Biochemist: The target is the BBS7 beta-propeller domain-containing protein from Caenorhabditis japonica.

Target sequence: MNFACIWSENYLCTEDIHDVVSLVYEEAWGDREYTSILACGNSTLQIIEGNNFAYDLKLNSVPFTVSLFMSDGGHTKMMVLYGTKSGRLGLASLPKGNGKVVWEMDTTSGACVTTISCYNVTGGQFPDIIVGKEDGLIEIYTIDETDNPHLFGTFEDSREMSSRPKKLRLSCRKL

Starting minibinder: SREEAIEELRRYAKSKSSRGKLVPLPSSEDGEELYLAVRPVRRSDGKWEVTFELWRLLSEEERQ

Predicted starting complex, target first:
């Protein structure tokens, strides 16, 4: 086989789990220091440090997806984005033992946030947040210096609704 | 290839859990390539478990 398993451990959770992501400290790797975030059906993010429950963050809606916040430009690597079934987008800061919701906002509709990714599509100094919605909408948010998101534009990812080849079309009412 | 092996492990992480993830870890002090597989799995009694597995990529010599 191409891989060897070093160890295996388990965490028992009593809630439904919609998604999971893990964070790893670059400086702290050596004692298997990692933090995992569970998007749970009881409207919480459960935070597991190592393989032990540490705490939860209570939300106003059921989280459906979680993703690492790629803030290589000077922010801590202990941040995650989450999207909810009710169309909300949020950012959580997760330093060891002291997690909190930094901000949470409505996206453009109540459709479930099904995907979140971070990369720079607008040419700014910070990664953009790309949000996929259950209804086929894709929303792009820019991040300012204070980590606050601003809607940049939207487009549709439905092949059925567009005959144009794989071309992003940004709706920018500019002046 | 290396990329094919990593993708195979990623599929393994999802094989019993559609929300399974494979998390690449920073290189170890020995230069080993390490990956954490995180798999939420529903047990037969209806409770959930998250399985954490640490995997190391084998060199070509070790696979021979």
């Amino acid at each position: 086989m191409n891989f060897a398993c070093i160890w295996s451990e388990n965490y028992l959770c009593t809630e439904d789990i919609h998604d999971v992501v893990s964070l790893v400290y670059e400086e702290a790797w050596g004692d298997r220091e990692y933090t995992s975030i569970l998007a749970c059906g009881n409207s919480t993010l459960q935070i597991i440090e190592g393989n032990n429950f540490a705490y939860d963050l209570k939300l106003n809606s059921v989280p459906f997806t979680v993703s690492l916040f790629m803030s290589d430009g000077g922010h801590t690597k202990m941040m995650v984005l989450y999207g909810t079934k009710s169309g909300r987008l949020g950012l959580a800061s997760l330093p060891k033992g002291n997690g909190k919701v930094v901000w949470e906002m409505d996206t453009t509709s109540g459709a479930c946030v099904t995907t979140i990714s971070c990369y720079n599509v607008t040419g700014g100094q910070f990664p953009d947040i790309i949000v996929g919605k259950e209804d086929g909408l894709i929303e792009i948010y820019t991040i300012d210096e204070t980590d606050n998101p601003h809607l940049f534009g939207t487009f549709e990812d439905s092949r059925e609704m567009s005959s144009r080849p794989k071309k992003l079309r940004l709706s920018c009412r500019k002046l | 290839s290396r990329e094919e092996a990593i993708e195979e492990l990623r599929r393994y992480a999802k094989s019993k859990s559609s929300r399974g993830k494979l998390v690449p870890l920073p290189s170890s002090e020995d230069g080993e390539e390490l990956y954490l597989a995180v798999r939420p799995v529903r047990r037969s009694d209806g409770k959930w478990e998250v399985t954490f597995e640490l995997w190391r990529l084998l060199s070509e010599e070790e696979r021979q």

Structural biologist: All the structures and binding outcomes here come from computation, and none has been measured.

Biochemist: What do the binder substitutions L9V, K21F and R56I do in the first trial?

Structural biologist: Together they are predicted to be neutral, so the starting design remains the current lead. Helix residue 9 still meets target F3. In strand 1, F21 trades a salt bridge to target D19 for packing against target V20, V21 and S22. I56 keeps its backbone hydrogen bond to target A4. Gains and losses may cancel.

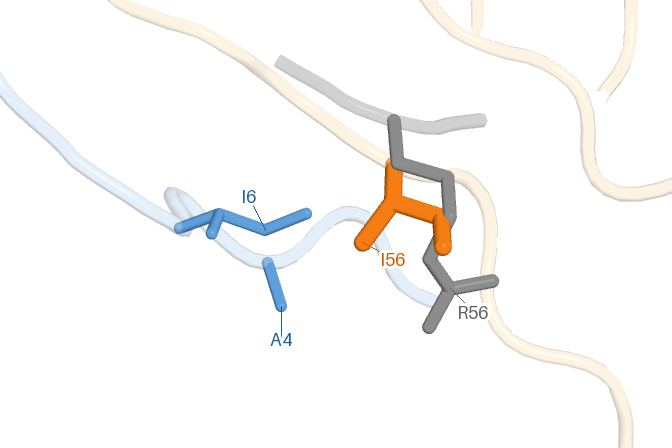
R56I beside target A4 and I6, with the old side chain gray, the new one orange and target residues blue. The close-ups each come from a single predicted structure, whose polar contacts are dashed; only those that persist from model to model count as bonds in the text.

Biochemist: What about S28T, E53S and L58M?

Structural biologist: That variant scores far below the current lead. Binder S28 has no stable contact to lose, whereas E53 lies against target S8 and L58 against target N2 and F3. The variant cannot be placed reliably, so the cause stays open.

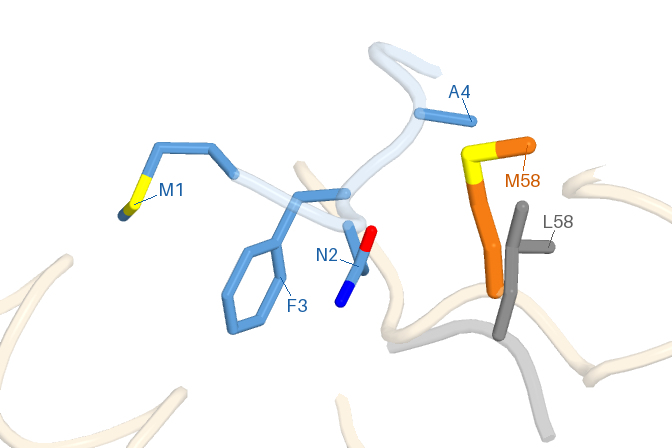
L58M with target M1, N2, F3 and A4.

Biochemist: And R43I with L54M and L57P?

Structural biologist: Computed binding is about level. I43 mostly withdraws from target L12. In strand 3, M54 preserves the backbone bonds to target I6 and W7, and P57 still touches target F3. The pose shifts, bringing the binder's helix toward target V121, I130 and F155.

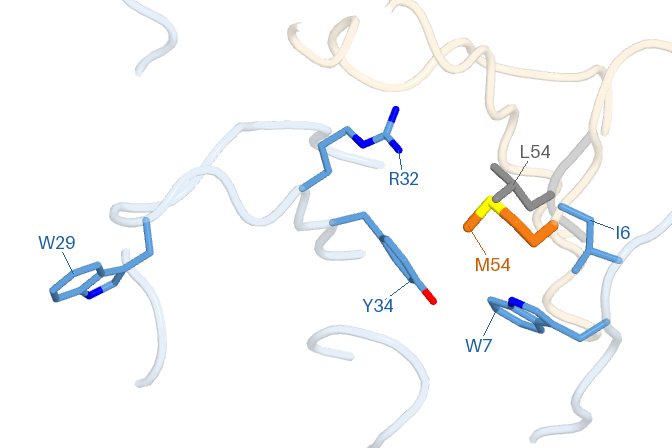
L54M among target I6, W7, W29, R32 and Y34.

Biochemist: How do W48R, W55M and R63H fare?

Structural biologist: They make little predicted difference, although the pose moves again. R48 retains the backbone bond to target C13 and forms a salt bridge with target D16, plausibly replacing what tryptophan offers. M55 keeps target F3 but loses A4 and C5, while H63 hydrogen-bonds to target N2.

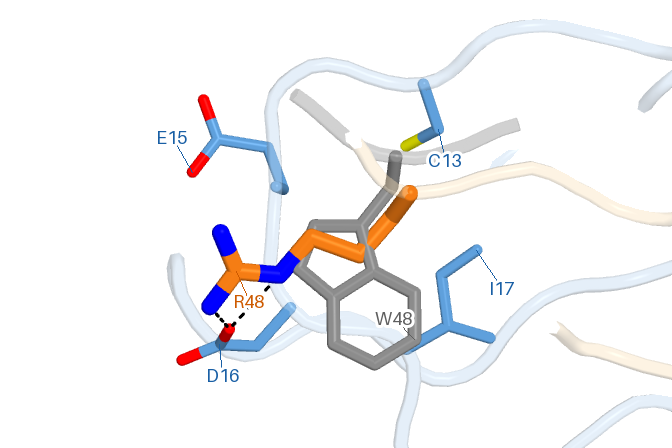
W48R with target C13, E15, D16 and I17.

Biochemist: What happens with F52H?

Structural biologist: The modelled interaction gets much stronger, and this becomes the current lead. In strand 3, phenylalanine rests against target E9, Y34, S36 and N51. Histidine keeps the backbone bond to target E9, touches W7 and Y34, and adds a hydrogen bond to S36. This partly polar site seems to suit a ring that can also pair with a hydroxyl. Binder R19 gains a bond to the backbone of target F64 as well.

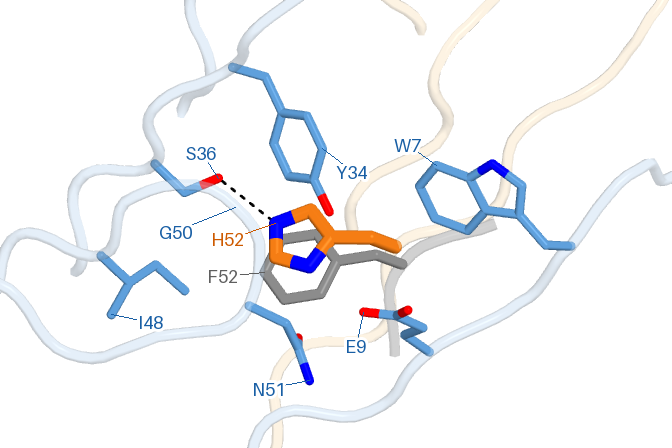
F52H surrounded by target W7, E9, Y34, S36, I48, G50 and N51.

Biochemist: Building on H52, what do V50M, L57A and L58S give?

Structural biologist: Computed binding goes down sharply. M50 extends beyond target V20 and L38 to Y11 and I17, and A57 touches target F3. S58 keeps its backbone bond to target N2 but loses leucine's packing against N2 and F3. That loss or crowding at position 50 could be responsible.

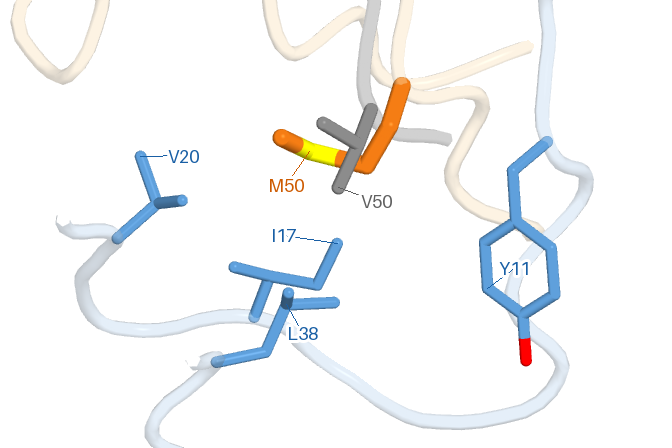
V50M with target Y11, I17, V20 and L38.

Biochemist: And P26A, T51V and R63A?

Structural biologist: The set is predicted to be neutral. Loop residue 26 loses its contacts with target V24 and R32. Valine at 51 lacks the hydroxyl that bonds to target N10, though binder E49 now bonds there instead. A63 only grazes target N2. These contacts appear replaceable.

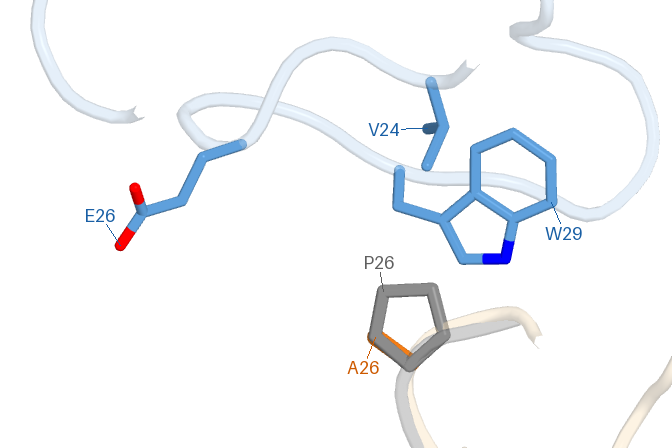
P26A near target V24, E26 and W29.

Biochemist: What comes of E8M, L34F and V50E?

Structural biologist: This variant is predicted to bind far worse, and its placement is uncertain. In the current lead, E8 hydrogen-bonds to target N2, L34 touches target R32, and V50 sits against target V20 and L38. A carboxylate among those nonpolar groups could be costly, but the trial does not isolate it.

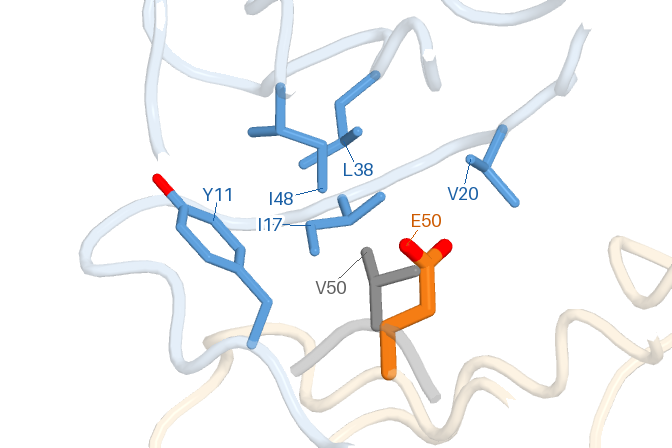
V50E laid onto the earlier design's pose, with target Y11, I17, V20, L38 and I48.

Biochemist: How about L34E, E49N and L54Q?

Structural biologist: It scores alongside the current lead. E34 leaves target R32, and N49 stays against target N10. Q54 keeps the backbone pairing with target I6 and W7, adds a hydrogen bond to W7 and reaches W29. Position 54 apparently tolerates a polar group with a partner available.

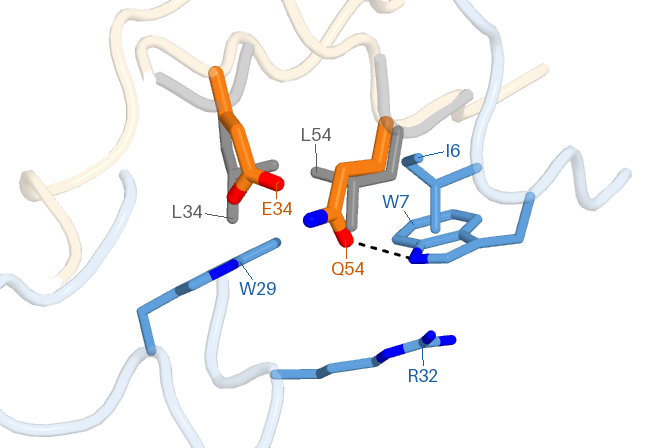
L54Q and L34E with target I6, W7, W29 and R32.

Biochemist: And L25S, L54M and L57G?

Structural biologist: The modelled interaction gets weaker. S25 exchanges target V24 and R32 for W29, M54 reaches target W29 and G30, and G57 hardly meets the target, much like the leucine. The pose shifts, and the binder's helix loses contacts with target N2 and F3. Since L54M also appears in a neutral trial, I suspect the others, perhaps glycine loosening the strand.

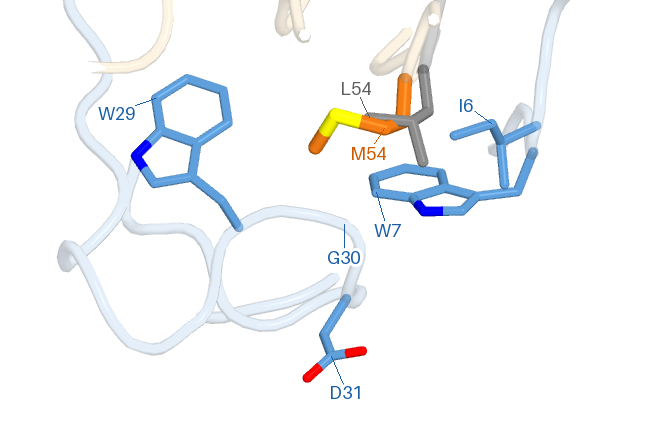
L54M beside target I6, W7, W29, G30 and D31.

Biochemist: What do V23I, R39M and L54I do?

Structural biologist: Computed binding goes up, and all three are carried into the current lead. In strand 1, I23 rests against target V21 and S22, where valine only brushes the surface. I54 adds target Y34 to its contacts with I6 and W7. M39 makes no lasting contact, and binder E32 gains a salt bridge to target R32. Isoleucine favors strands and may fill both sites better, but no single substitution can take the credit.

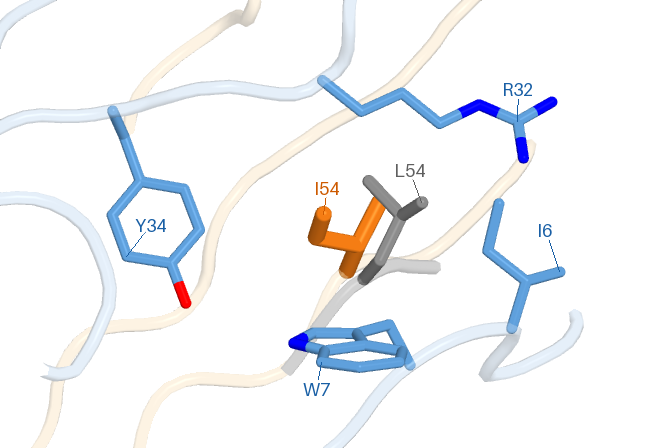
L54I with target I6, W7, R32 and Y34.

Biochemist: From there, what about L57R?

Structural biologist: It is predicted to be strongly deleterious. Arginine still touches target F3, as leucine does, but the pose shifts and binder A5 and L9 lose that ring. A charge may disturb the nonpolar cluster there. Similar shifts occur in neutral trials, though, so movement alone does not explain it.

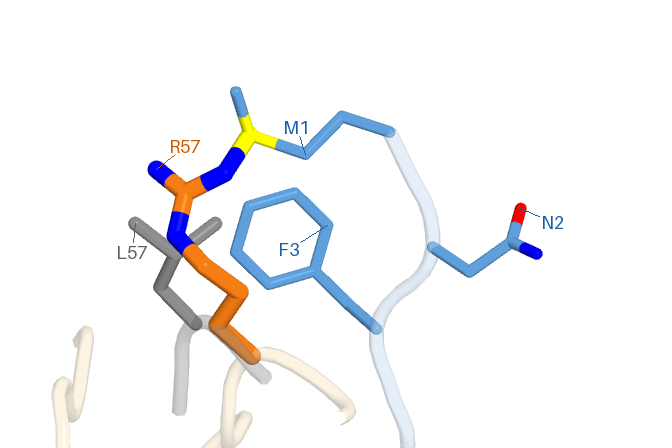
L57R with target M1, N2 and F3.

Biochemist: And L9N, I23T and E49K together?

Structural biologist: Computed binding falls a long way. N9 leaves target F3 for T115 and I138, and T23 leaves target V21 and S22 for V24. K49 keeps glutamate's contacts with target N10 and L12. Making the two nonpolar positions polar seems the likelier cause.

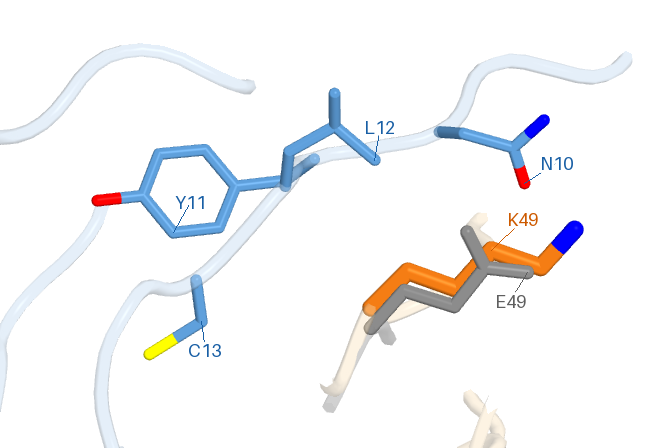
E49K beside target N10, Y11, L12 and C13.

Biochemist: What does S15R do?

Structural biologist: The prediction is essentially unchanged. Neither side chain makes a persistent target contact from this helix position. The salt bridge between binder E32 and target R32 disappears, which suggests it contributes little.

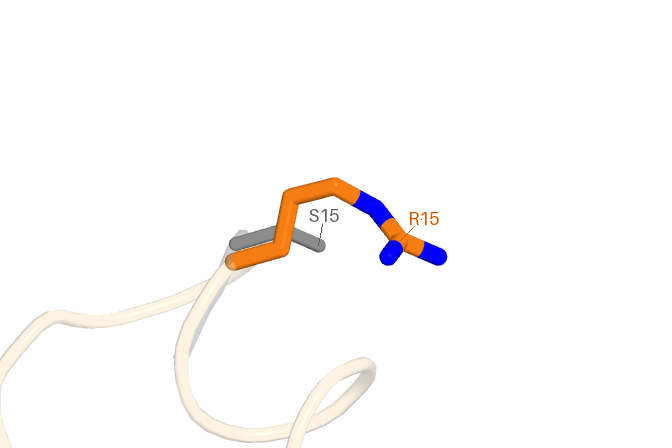
S15R, with no target residue close enough to be drawn.

Biochemist: How do E8V, I23L and L36E turn out?

Structural biologist: They score far below the current lead, with no dependable pose. Valine cannot reproduce E8's hydrogen bond to target N2, leucine reshapes the side chain facing target V21 and S22, and E36 puts a charge where leucine meets target Y34. Any of these could matter.

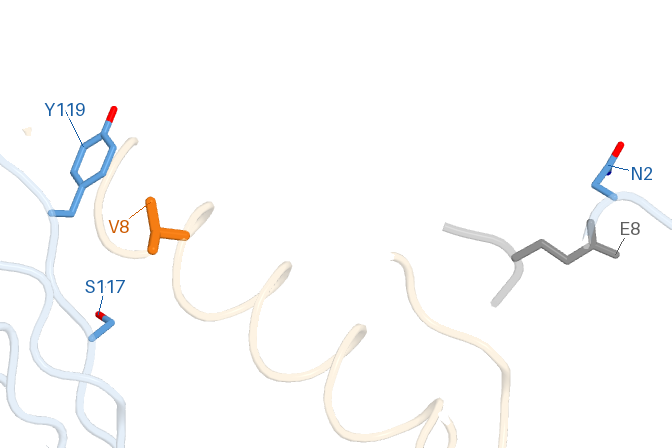
E8V laid onto the earlier design's pose, with target N2, S117 and Y119.

Biochemist: And I6A, L9K and V38Y?

Structural biologist: Again the variant is predicted to bind much worse, and no trustworthy arrangement emerges. In the current lead, binder I6 skims target F3, L9 leans on it, and V38 meets target V20. A charge near F3 or extra bulk near V20 may be to blame, or the binder's own fold may suffer.

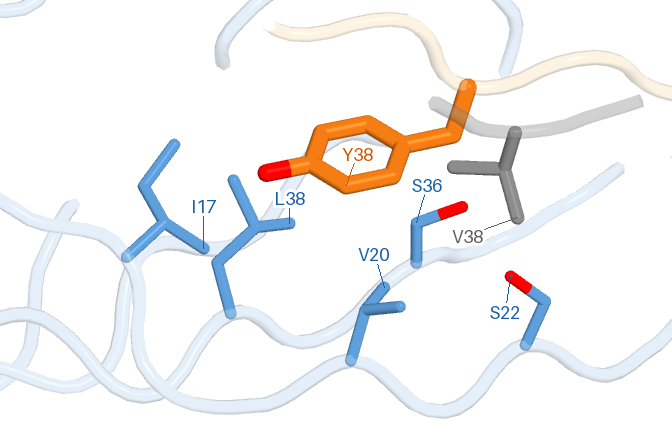
V38Y with target I17, V20, S22, S36 and L38.

Biochemist: What about V50Y?

Structural biologist: Computed binding goes down. Tyrosine keeps valine's backbone bond to target Y11 and its contact with L38, spreads onto V20, and hydrogen-bonds to target S22 and S36. However, binder H52 loses its own bond to target S36. The larger ring may displace a more useful interaction, so extra contacts need not help.

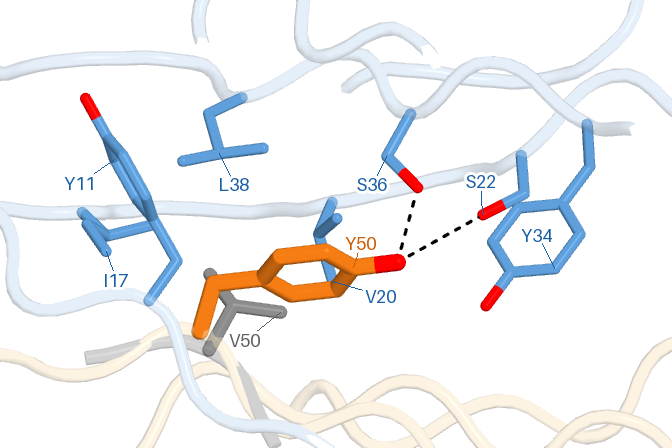
V50Y among target Y11, I17, V20, S22, Y34, S36 and L38.

Biochemist: And L57K?

Structural biologist: The modelled interaction gets much weaker. Lysine stays against target F3, but the pose moves and binder A5 and L9 lose F3, just as with arginine. Together, these two single substitutions argue against a long, positively charged side chain here.

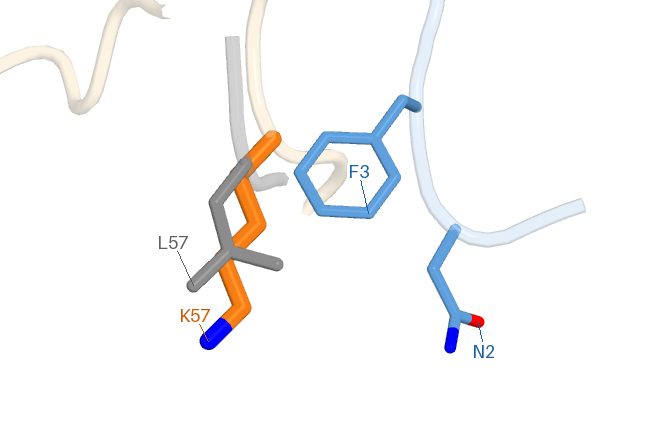
L57K with target N2 and F3.

Biochemist: What does L58V give?

Structural biologist: It is predicted to be neutral. Valine preserves the backbone bond to target N2 and the packing against N2, F3 and A4, so a smaller branched side chain seems sufficient in this loop.

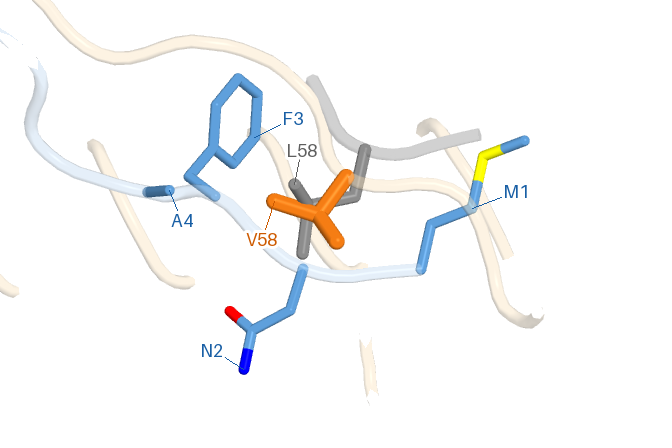
L58V with target M1, N2, F3 and A4.

Biochemist: Which design is best overall?

Structural biologist: The one carrying F52H, V23I, R39M and L54I. It is predicted to bind far better than the start, with a confidently modelled interface.

Final sequence: SREEAIEELRRYAKSKSSRGKLIPLPSSEDGEELYLAVMPVRRSDGKWEVTHEIWRLLSEEERQ

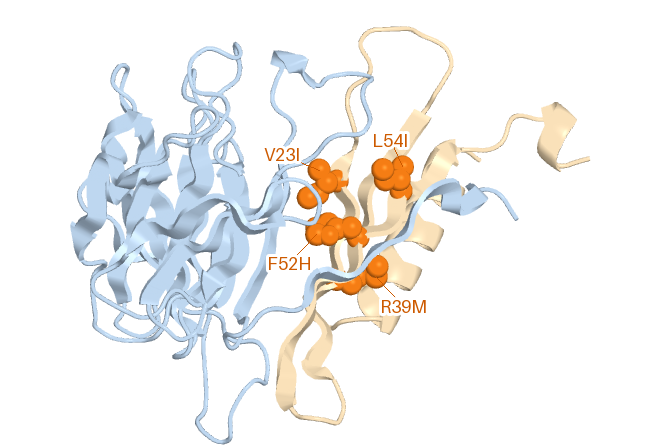
The whole final complex, with the target pale blue, the binder pale orange and the side chains that differ from the start as orange spheres.

Biochemist: So what does this target want from a binder?

Structural biologist: The predictions favor strand pairing, with binder residues 48 to 58 making backbone hydrogen bonds along target N2 to C13. The clearest side-chain preference is histidine over phenylalanine at binder position 52, within reach of target S36. Beside it, position 50 does best as a compact valine against target L38. Isoleucines at 23, facing target V21 and S22, and at 54, facing target I6, W7 and Y34, are favored as part of a group.

Around target F3, the predictions favor nonpolar side chains at binder 9, 57 and 58, with aromatic Y35 and W55 alongside. Binder E8 bonds to target N2, and both variants replacing it fare poorly, though with other changes present. Positions 15, 26, 51 and 63 look more forgiving. The substitutions to avoid are arginine or lysine at 57 and tyrosine at 50, and, less certainly, polar or charged residues at 9, 23, 36 and 50.